# Mutating a minibinder against a Pirellulaceae hydrolase

The target is an alpha/beta hydrolase family protein from Pirellulaceae.

Target sequence: MQSATGKRSSNKLILIPGFMSPAWMLYPMQQYLKRDFDTVVRWDYPRIFSDLDIVTDSLAKLLDSSNCKSSGESNSERNGERVSIVAHSFGDWITRSALQKTRHQNFGALVSVCPVTTAVPIVRHTRSLSAKLTCELAVMASADRAEVSIPDHIHIKRSIVWVKGEILVQEKSHDPRVARQRHVWAFHNSVLFQRNGWQVIREELQANLFQ

Starting binder: SDDDKEEKLRKEFQSMSFPELEKIANKVGKKADDNGGEFSEEDLAIVRIIFDVMEQKEIEEMR

Every structure, gain, loss and tie described here is computed rather than measured.

## Round 1: A25G, G37M, E61K

Problem: The binder's Ala25 (helix 2) rests on target Trp24, and its loop residue Gly37 grazes target Tyr27 and Gln31. Its Glu61 (helix 3) has no steady partner. Is the variant's predicted binding better, worse or tied?

Solution: Far worse, with no reliable bound structure. Adding a glycine to a helix while removing one from a loop may unsettle the backbone.

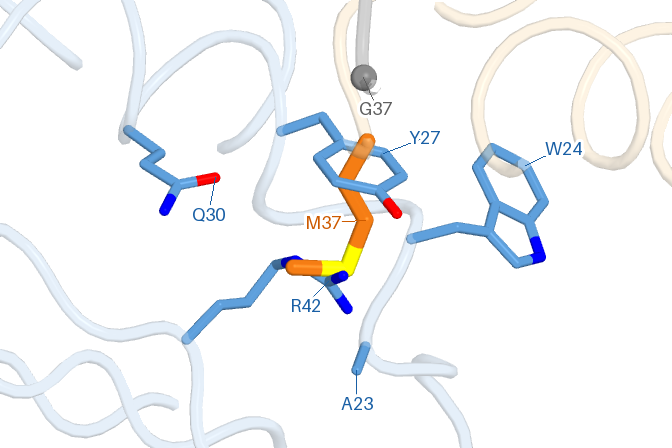
G37M overlaid on the earlier pose near target Trp24 and Tyr27, with the old side chain gray, the new orange and target residues blue. Here and below, any dashes link polar atoms that lie close in one sampled model; the description keeps to bonds found in a majority of the models.

## Round 2: F51L, E55Y

Problem: On binder helix 3, Phe51 contacts target Met25, Asn189, Ser190 and Phe193, while Glu55 hydrogen-bonds to the target backbone at His188, Asn189 and Ser190. Where does the variant land relative to the running best?

Solution: Far below it in the prediction, without a convincing placement. Tyrosine probably cannot replace a carboxylate that accepts backbone hydrogen bonds.

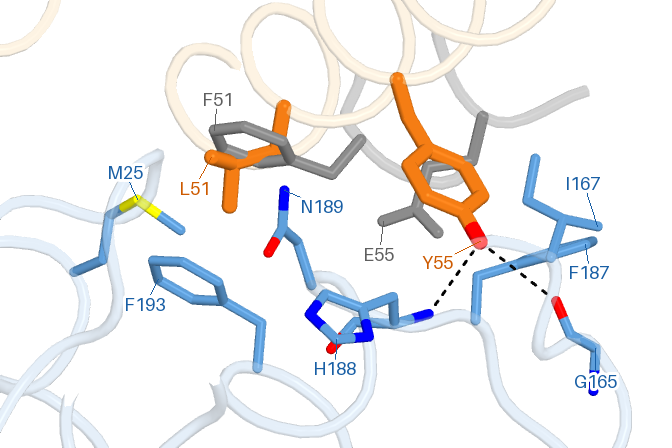
F51L and E55Y beside target Met25, His188 and Phe193.

## Round 3: F18W, E55Q

Problem: Binder Phe18 (helix 2) has no lasting target contact, while Glu55 holds the target's His188 loop. Are these mutations a help, a hindrance or neither?

Solution: A large predicted hindrance, leaving the docking uncertain. Glutamine keeps glutamate's size, so the charge may matter, though F18W could contribute.

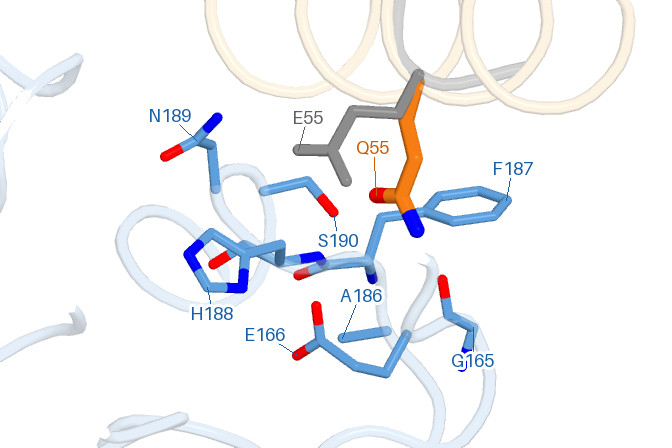
E55Q overlaid on the earlier pose near target His188, Asn189 and Ser190.

## Round 4: F39M, E61L

Problem: The binder's loop residue Phe39 nestles against target Trp24, Tyr27 and Pro28, while its Glu61 lacks a steady contact. Does the variant bind worse than the running best?

Solution: Yes, it is predicted to bind far worse, and no clear complex emerges. Flexible methionine likely fits this ring-lined patch less well than a flat aromatic.

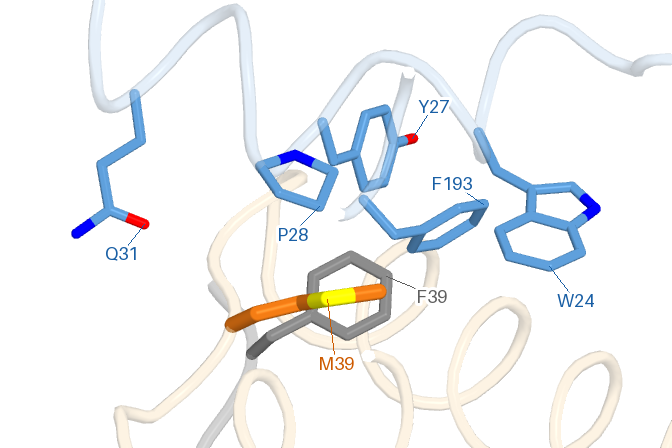
F39M among target Trp24, Tyr27 and Pro28.

## Round 5: K8E, L44I, F51L

Problem: Binder Lys8 (helix 1) has no steady target contact. On helix 3, Leu44 touches target Pro28, Phe193 and Trp198, and Phe51 meets target Met25, Asn189, Ser190 and Phe193. Better, worse or tie?

Solution: Better, as predicted, and all three mutations enter the running best. Ile44 and Leu51 keep the same partners, and binder Phe39 now also reaches target Phe193. The reshaped hydrophobic face may sit more snugly, though no single mutation can take the credit. Leucine's acceptance here points to E55Y as the trouble in round 2.

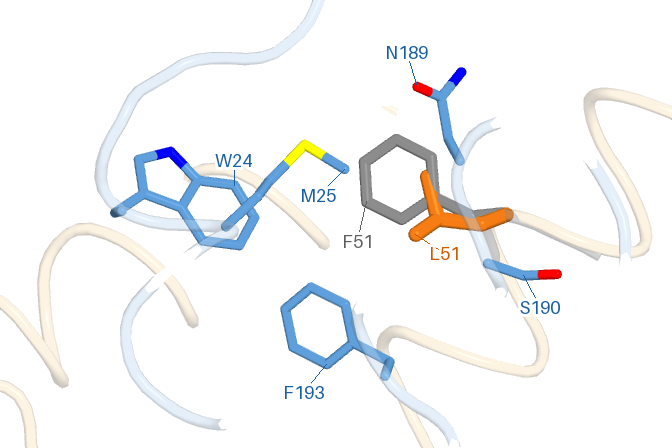
F51L beside target Met25, Asn189, Ser190 and Phe193.

## Round 6: F39Y, L51V, I59V

Problem: Binder Phe39 and Leu51 both touch target Phe193, and Ile59, late in binder helix 3, leans on target Ile167. Where does this variant land?

Solution: Far below the running best in predicted binding, with no settled position. The shorter valines may leave gaps, and tyrosine's hydroxyl may suit the greasy patch poorly.

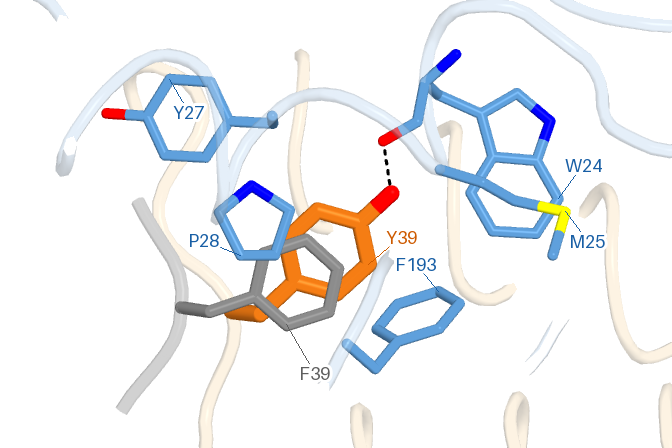
F39Y among target Trp24, Tyr27, Pro28 and Phe193.

## Round 7: I44L, E55D

Problem: Binder Ile44 contacts target Pro28, Phe193 and Trp198, and Glu55 bonds to the target backbone at His188 and Asn189. Help, hindrance or neither?

Solution: A major computed hindrance, with no dependable pose. Leu44 docks in the starting design, so suspicion falls on aspartate, which keeps the charge but probably cannot reach the backbone.

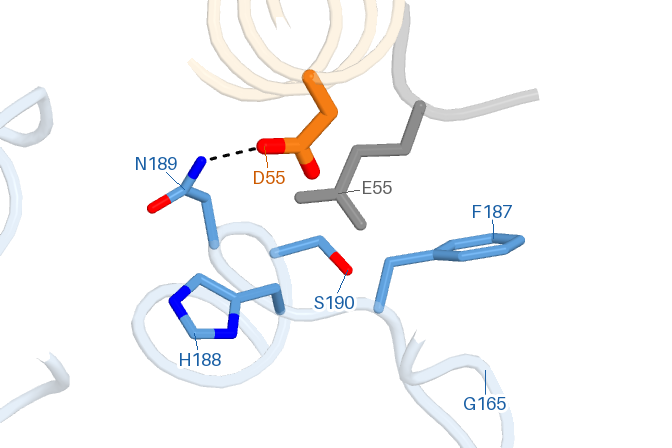
E55D near target His188, Asn189 and Ser190.

## Round 8: G29F, D33L

Problem: On binder helix 2, Gly29 brushes target Trp24, and Asp33 hydrogen-bonds to target Tyr27. Is the binder worse after these mutations?

Solution: Yes, modelled binding is far worse and the docking is unresolved. Phenylalanine may crowd a tight space, and leucine cannot make the hydrogen bond.

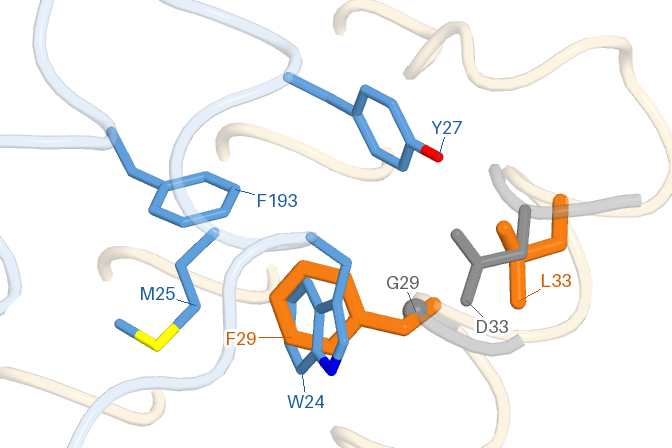
G29F and D33L overlaid on the earlier pose near target Trp24 and Tyr27.

## Round 9: A25D, D33E

Problem: Binder Ala25 now only skims target Trp24, while Asp33 bonds to target Tyr27. Which tag fits the variant: better, worse or tie?

Solution: Far worse by prediction, with no trustworthy complex. A charge beside the tryptophan may be costly, or the longer glutamate may misplace the hydrogen bond.

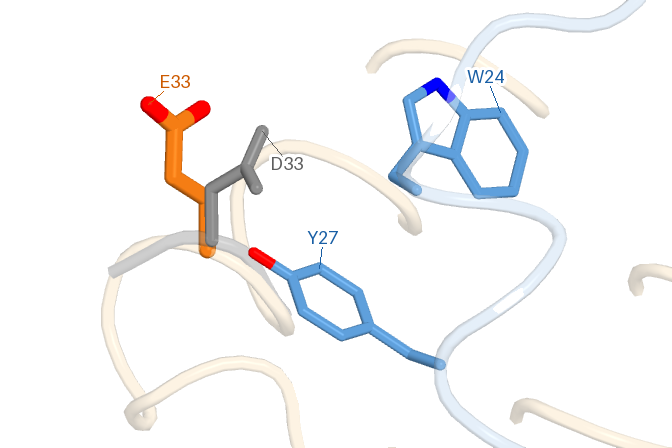
D33E overlaid on the earlier pose near target Trp24 and Tyr27.

## Round 10: D52I, E55F

Problem: Binder Asp52 (helix 3) touches target Phe187 and hydrogen-bonds to Ser190, near binder Glu55's backbone bonds. Where does the variant fall against the running best?

Solution: Far below it, with no credible pose computed. Neither new side chain can hydrogen-bond, and losing Glu55 is again the likelier cause.

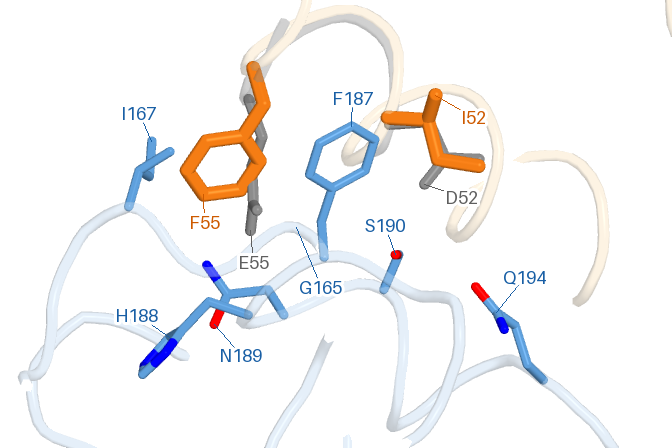
D52I and E55F overlaid on the earlier pose near target Phe187 and Ser190.

## Round 11: A32V, R48W, D52S

Problem: In the binder, Ala32 (helix 2) meets target Tyr27, Arg48 (helix 3) lies along target Phe193 and Gln194, and Asp52 contacts target Phe187 and Ser190. Do the mutations help, hinder or do neither?

Solution: They greatly hinder predicted binding, leaving the placement unclear. Valine and tryptophan may be too broad for their sites, while serine offers less packing surface.

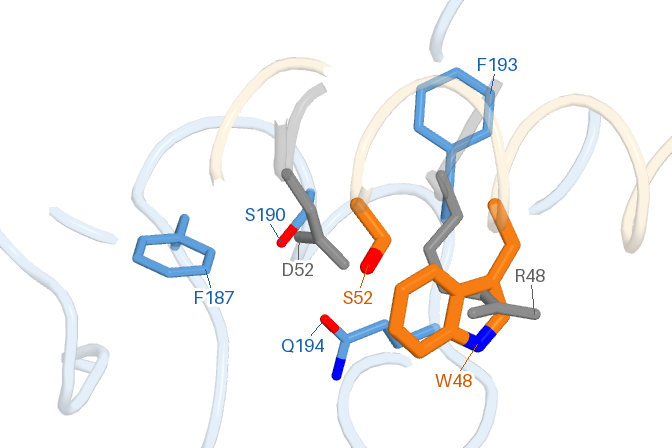
R48W and D52S beside target Phe187, Ser190, Phe193 and Gln194.

## Round 12: A32D, R48H, E58L

Problem: Binder Ala32 sits against target Tyr27, and Arg48 against target Phe193 and Gln194. Binder Glu58 (helix 3) grazes target Ile167. Is this variant a worse binder?

Solution: Yes, it is expected to be far worse, and it finds no firm pose. Aspartate may bury a charge against the tyrosine, and histidine lacks arginine's reach.

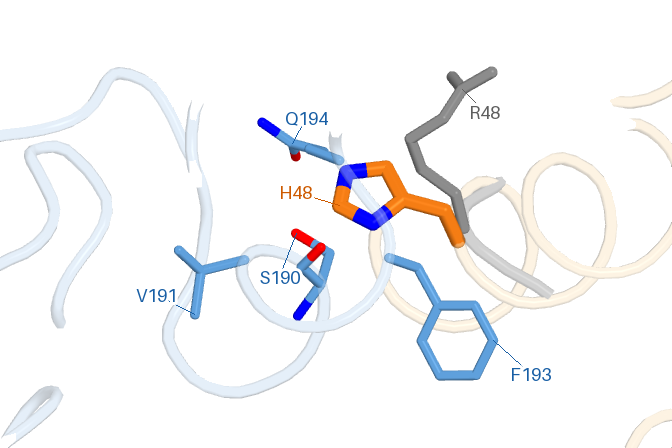
R48H overlaid on the earlier pose near target Phe193 and Gln194.

## Round 13: F39Y, D52L

Problem: Binder Phe39 contacts target Trp24, Tyr27, Pro28 and Phe193, while Asp52 meets target Phe187 and Ser190. Better, worse or tie?

Solution: Far worse, with the predicted docking in doubt. Tyr39 also appears in round 6, which casts suspicion on its hydroxyl, but losing the acid at 52 could matter as much.

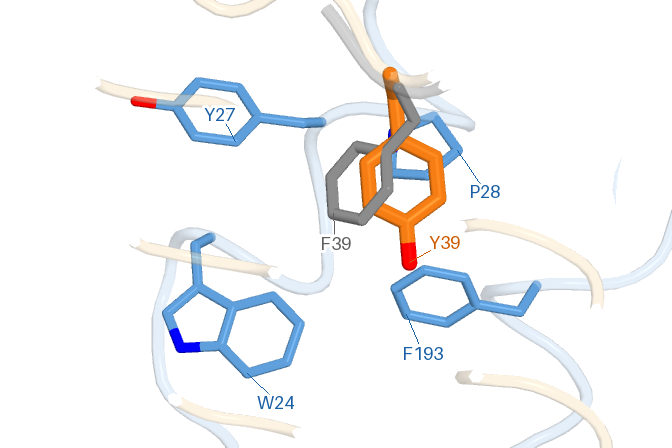
F39Y overlaid on the earlier pose near target Trp24, Tyr27 and Phe193.

## Round 14: D52E, Q56M

Problem: On binder helix 3, Asp52 and Gln56 both touch target Phe187, and Asp52 also bonds to target Ser190. Where does this variant land?

Solution: Above the running best in predicted binding, so both mutations carry forward. Glu52 and Met56 contact target Phe187, and position 52's hydrogen bond disappears, suggesting it is dispensable. Nonpolar methionine and the longer glutamate may cover the ring better, though their effects cannot be separated.

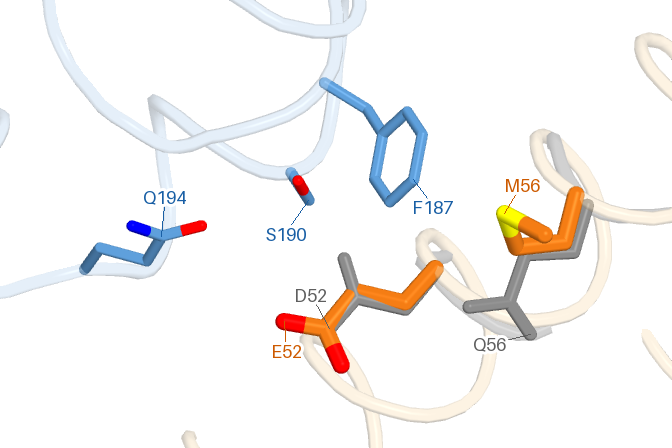
D52E and Q56M beside target Phe187 and Ser190.

## Round 15: I44Y, R48L

Problem: Binder Ile44 fits against target Pro28, Phe193 and Trp198, and Arg48 against target Phe193 and Gln194. What is the verdict: help, hindrance or neither?

Solution: A severe predicted hindrance, with no well-defined complex. Tyrosine may overfill the hydrophobic site, and leucine lacks arginine's length and polar tip.

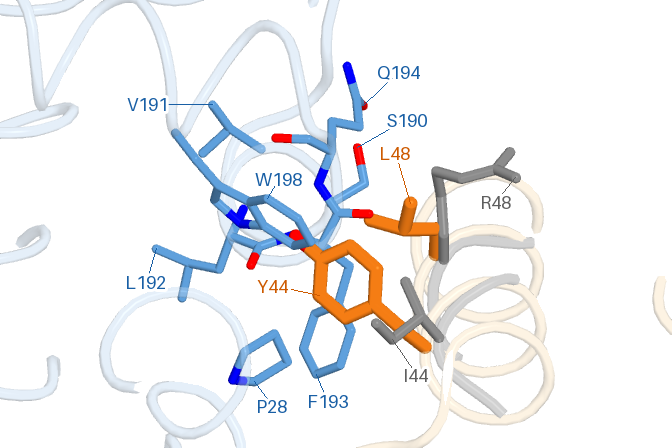
I44Y and R48L overlaid on the earlier pose near target Pro28, Phe193 and Trp198.

## Round 16: R48A, E58V

Problem: Binder Arg48 still lines target Phe193 and Gln194, and Glu58 now touches target His125. Does the variant bind worse than the running best?

Solution: Yes, it is predicted to bind worse, although it still docks. Ala48 only brushes target Ser190 and Phe193, and Val58 contacts target Ile167. The loss of arginine's packing is the likely cost.

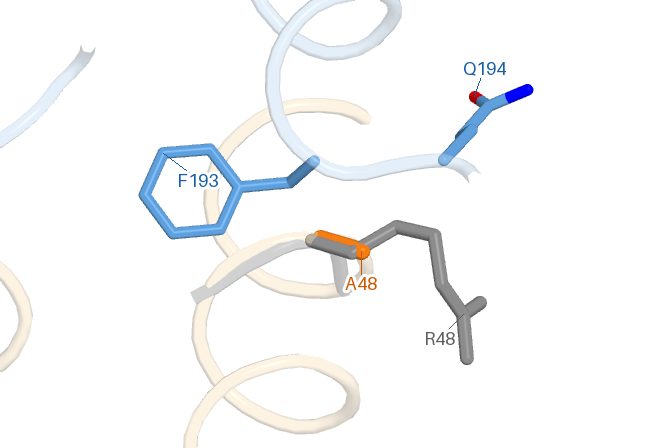
R48A beside target Phe193 and Gln194.

## Round 17: E58T, E61A

Problem: Binder Glu58 rests on target His125, and Glu61 now forms a salt bridge with target Arg127. Better, worse or tie?

Solution: A predicted tie, so the running best stays. Thr58 meets target Ile167, and the salt bridge is gone. Binder Ala25 gains packing with target Trp24, while binder Leu51, Glu55 and Ile59 lose theirs with target Met25, Asn189 and Phe187, respectively. The changes may offset each other, or this peripheral salt bridge may be worth little.

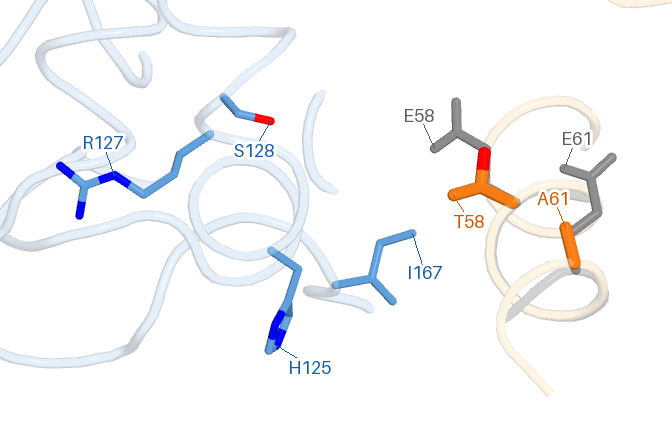
E58T and E61A near target His125, Arg127 and Ile167.

## Round 18: N26W, R48I

Problem: Binder Asn26 (helix 2) lightly touches target Trp24, and Arg48 runs along target Phe193 and Gln194. Where does the variant stand against the running best?

Solution: Far below it in the prediction, with no reliable placement. Branched isoleucine may fit poorly where slender arginine lies, though the bulky tryptophan could also interfere.

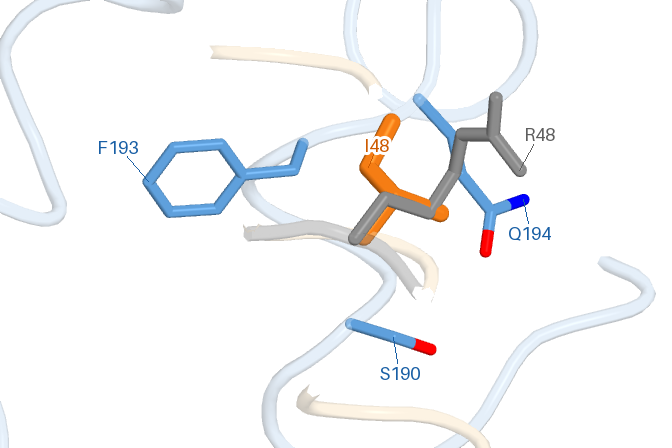
R48I overlaid on the earlier pose near target Ser190, Phe193 and Gln194.

## The design with K8E, L44I, F51L, D52E and Q56M

The overall best combines rounds 5 and 14. It is predicted to bind far better than the start, with a confidently modelled interface.

Final binder: SDDDKEEELRKEFQSMSFPELEKIANKVGKKADDNGGEFSEEDIAIVRIILEVMEMKEIEEMR

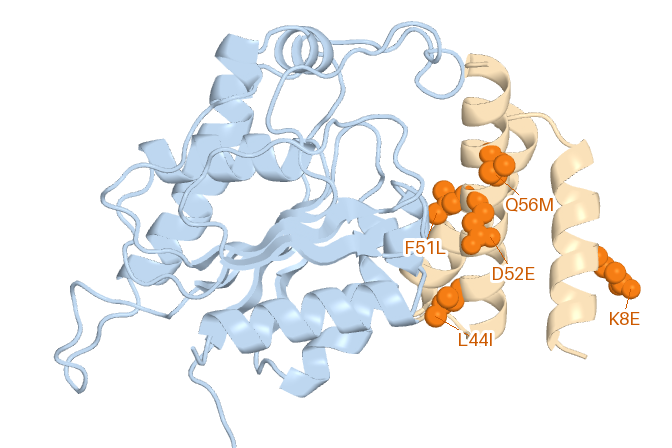
The final complex, with the target pale blue, the binder pale orange and side chains that differ from the start as orange spheres.

## What this target wants

The predictions favor a hydrophobic face around target Phe193, formed by binder Phe39 and the aliphatic Ile44, Val47 and Leu51, with the long Arg48 alongside. They also favor glutamate at binder position 55, whose length and charge appear to suit the target backbone from His188 to Ser190. Nearby, binder Glu52, Met56 and Ile59 cover target Phe187, while on helix 2 a small Ala32 and a hydrogen-bonding Asp33 meet target Tyr27. Binder positions 58 and 61 look more forgiving.

Because the mutations come in groups, each warning is an inference. The predictions argue against replacing binder Glu55, Arg48 or Phe39, putting a large ring at position 44, and adding bulk or charge where helix 2 faces target Trp24 and Tyr27.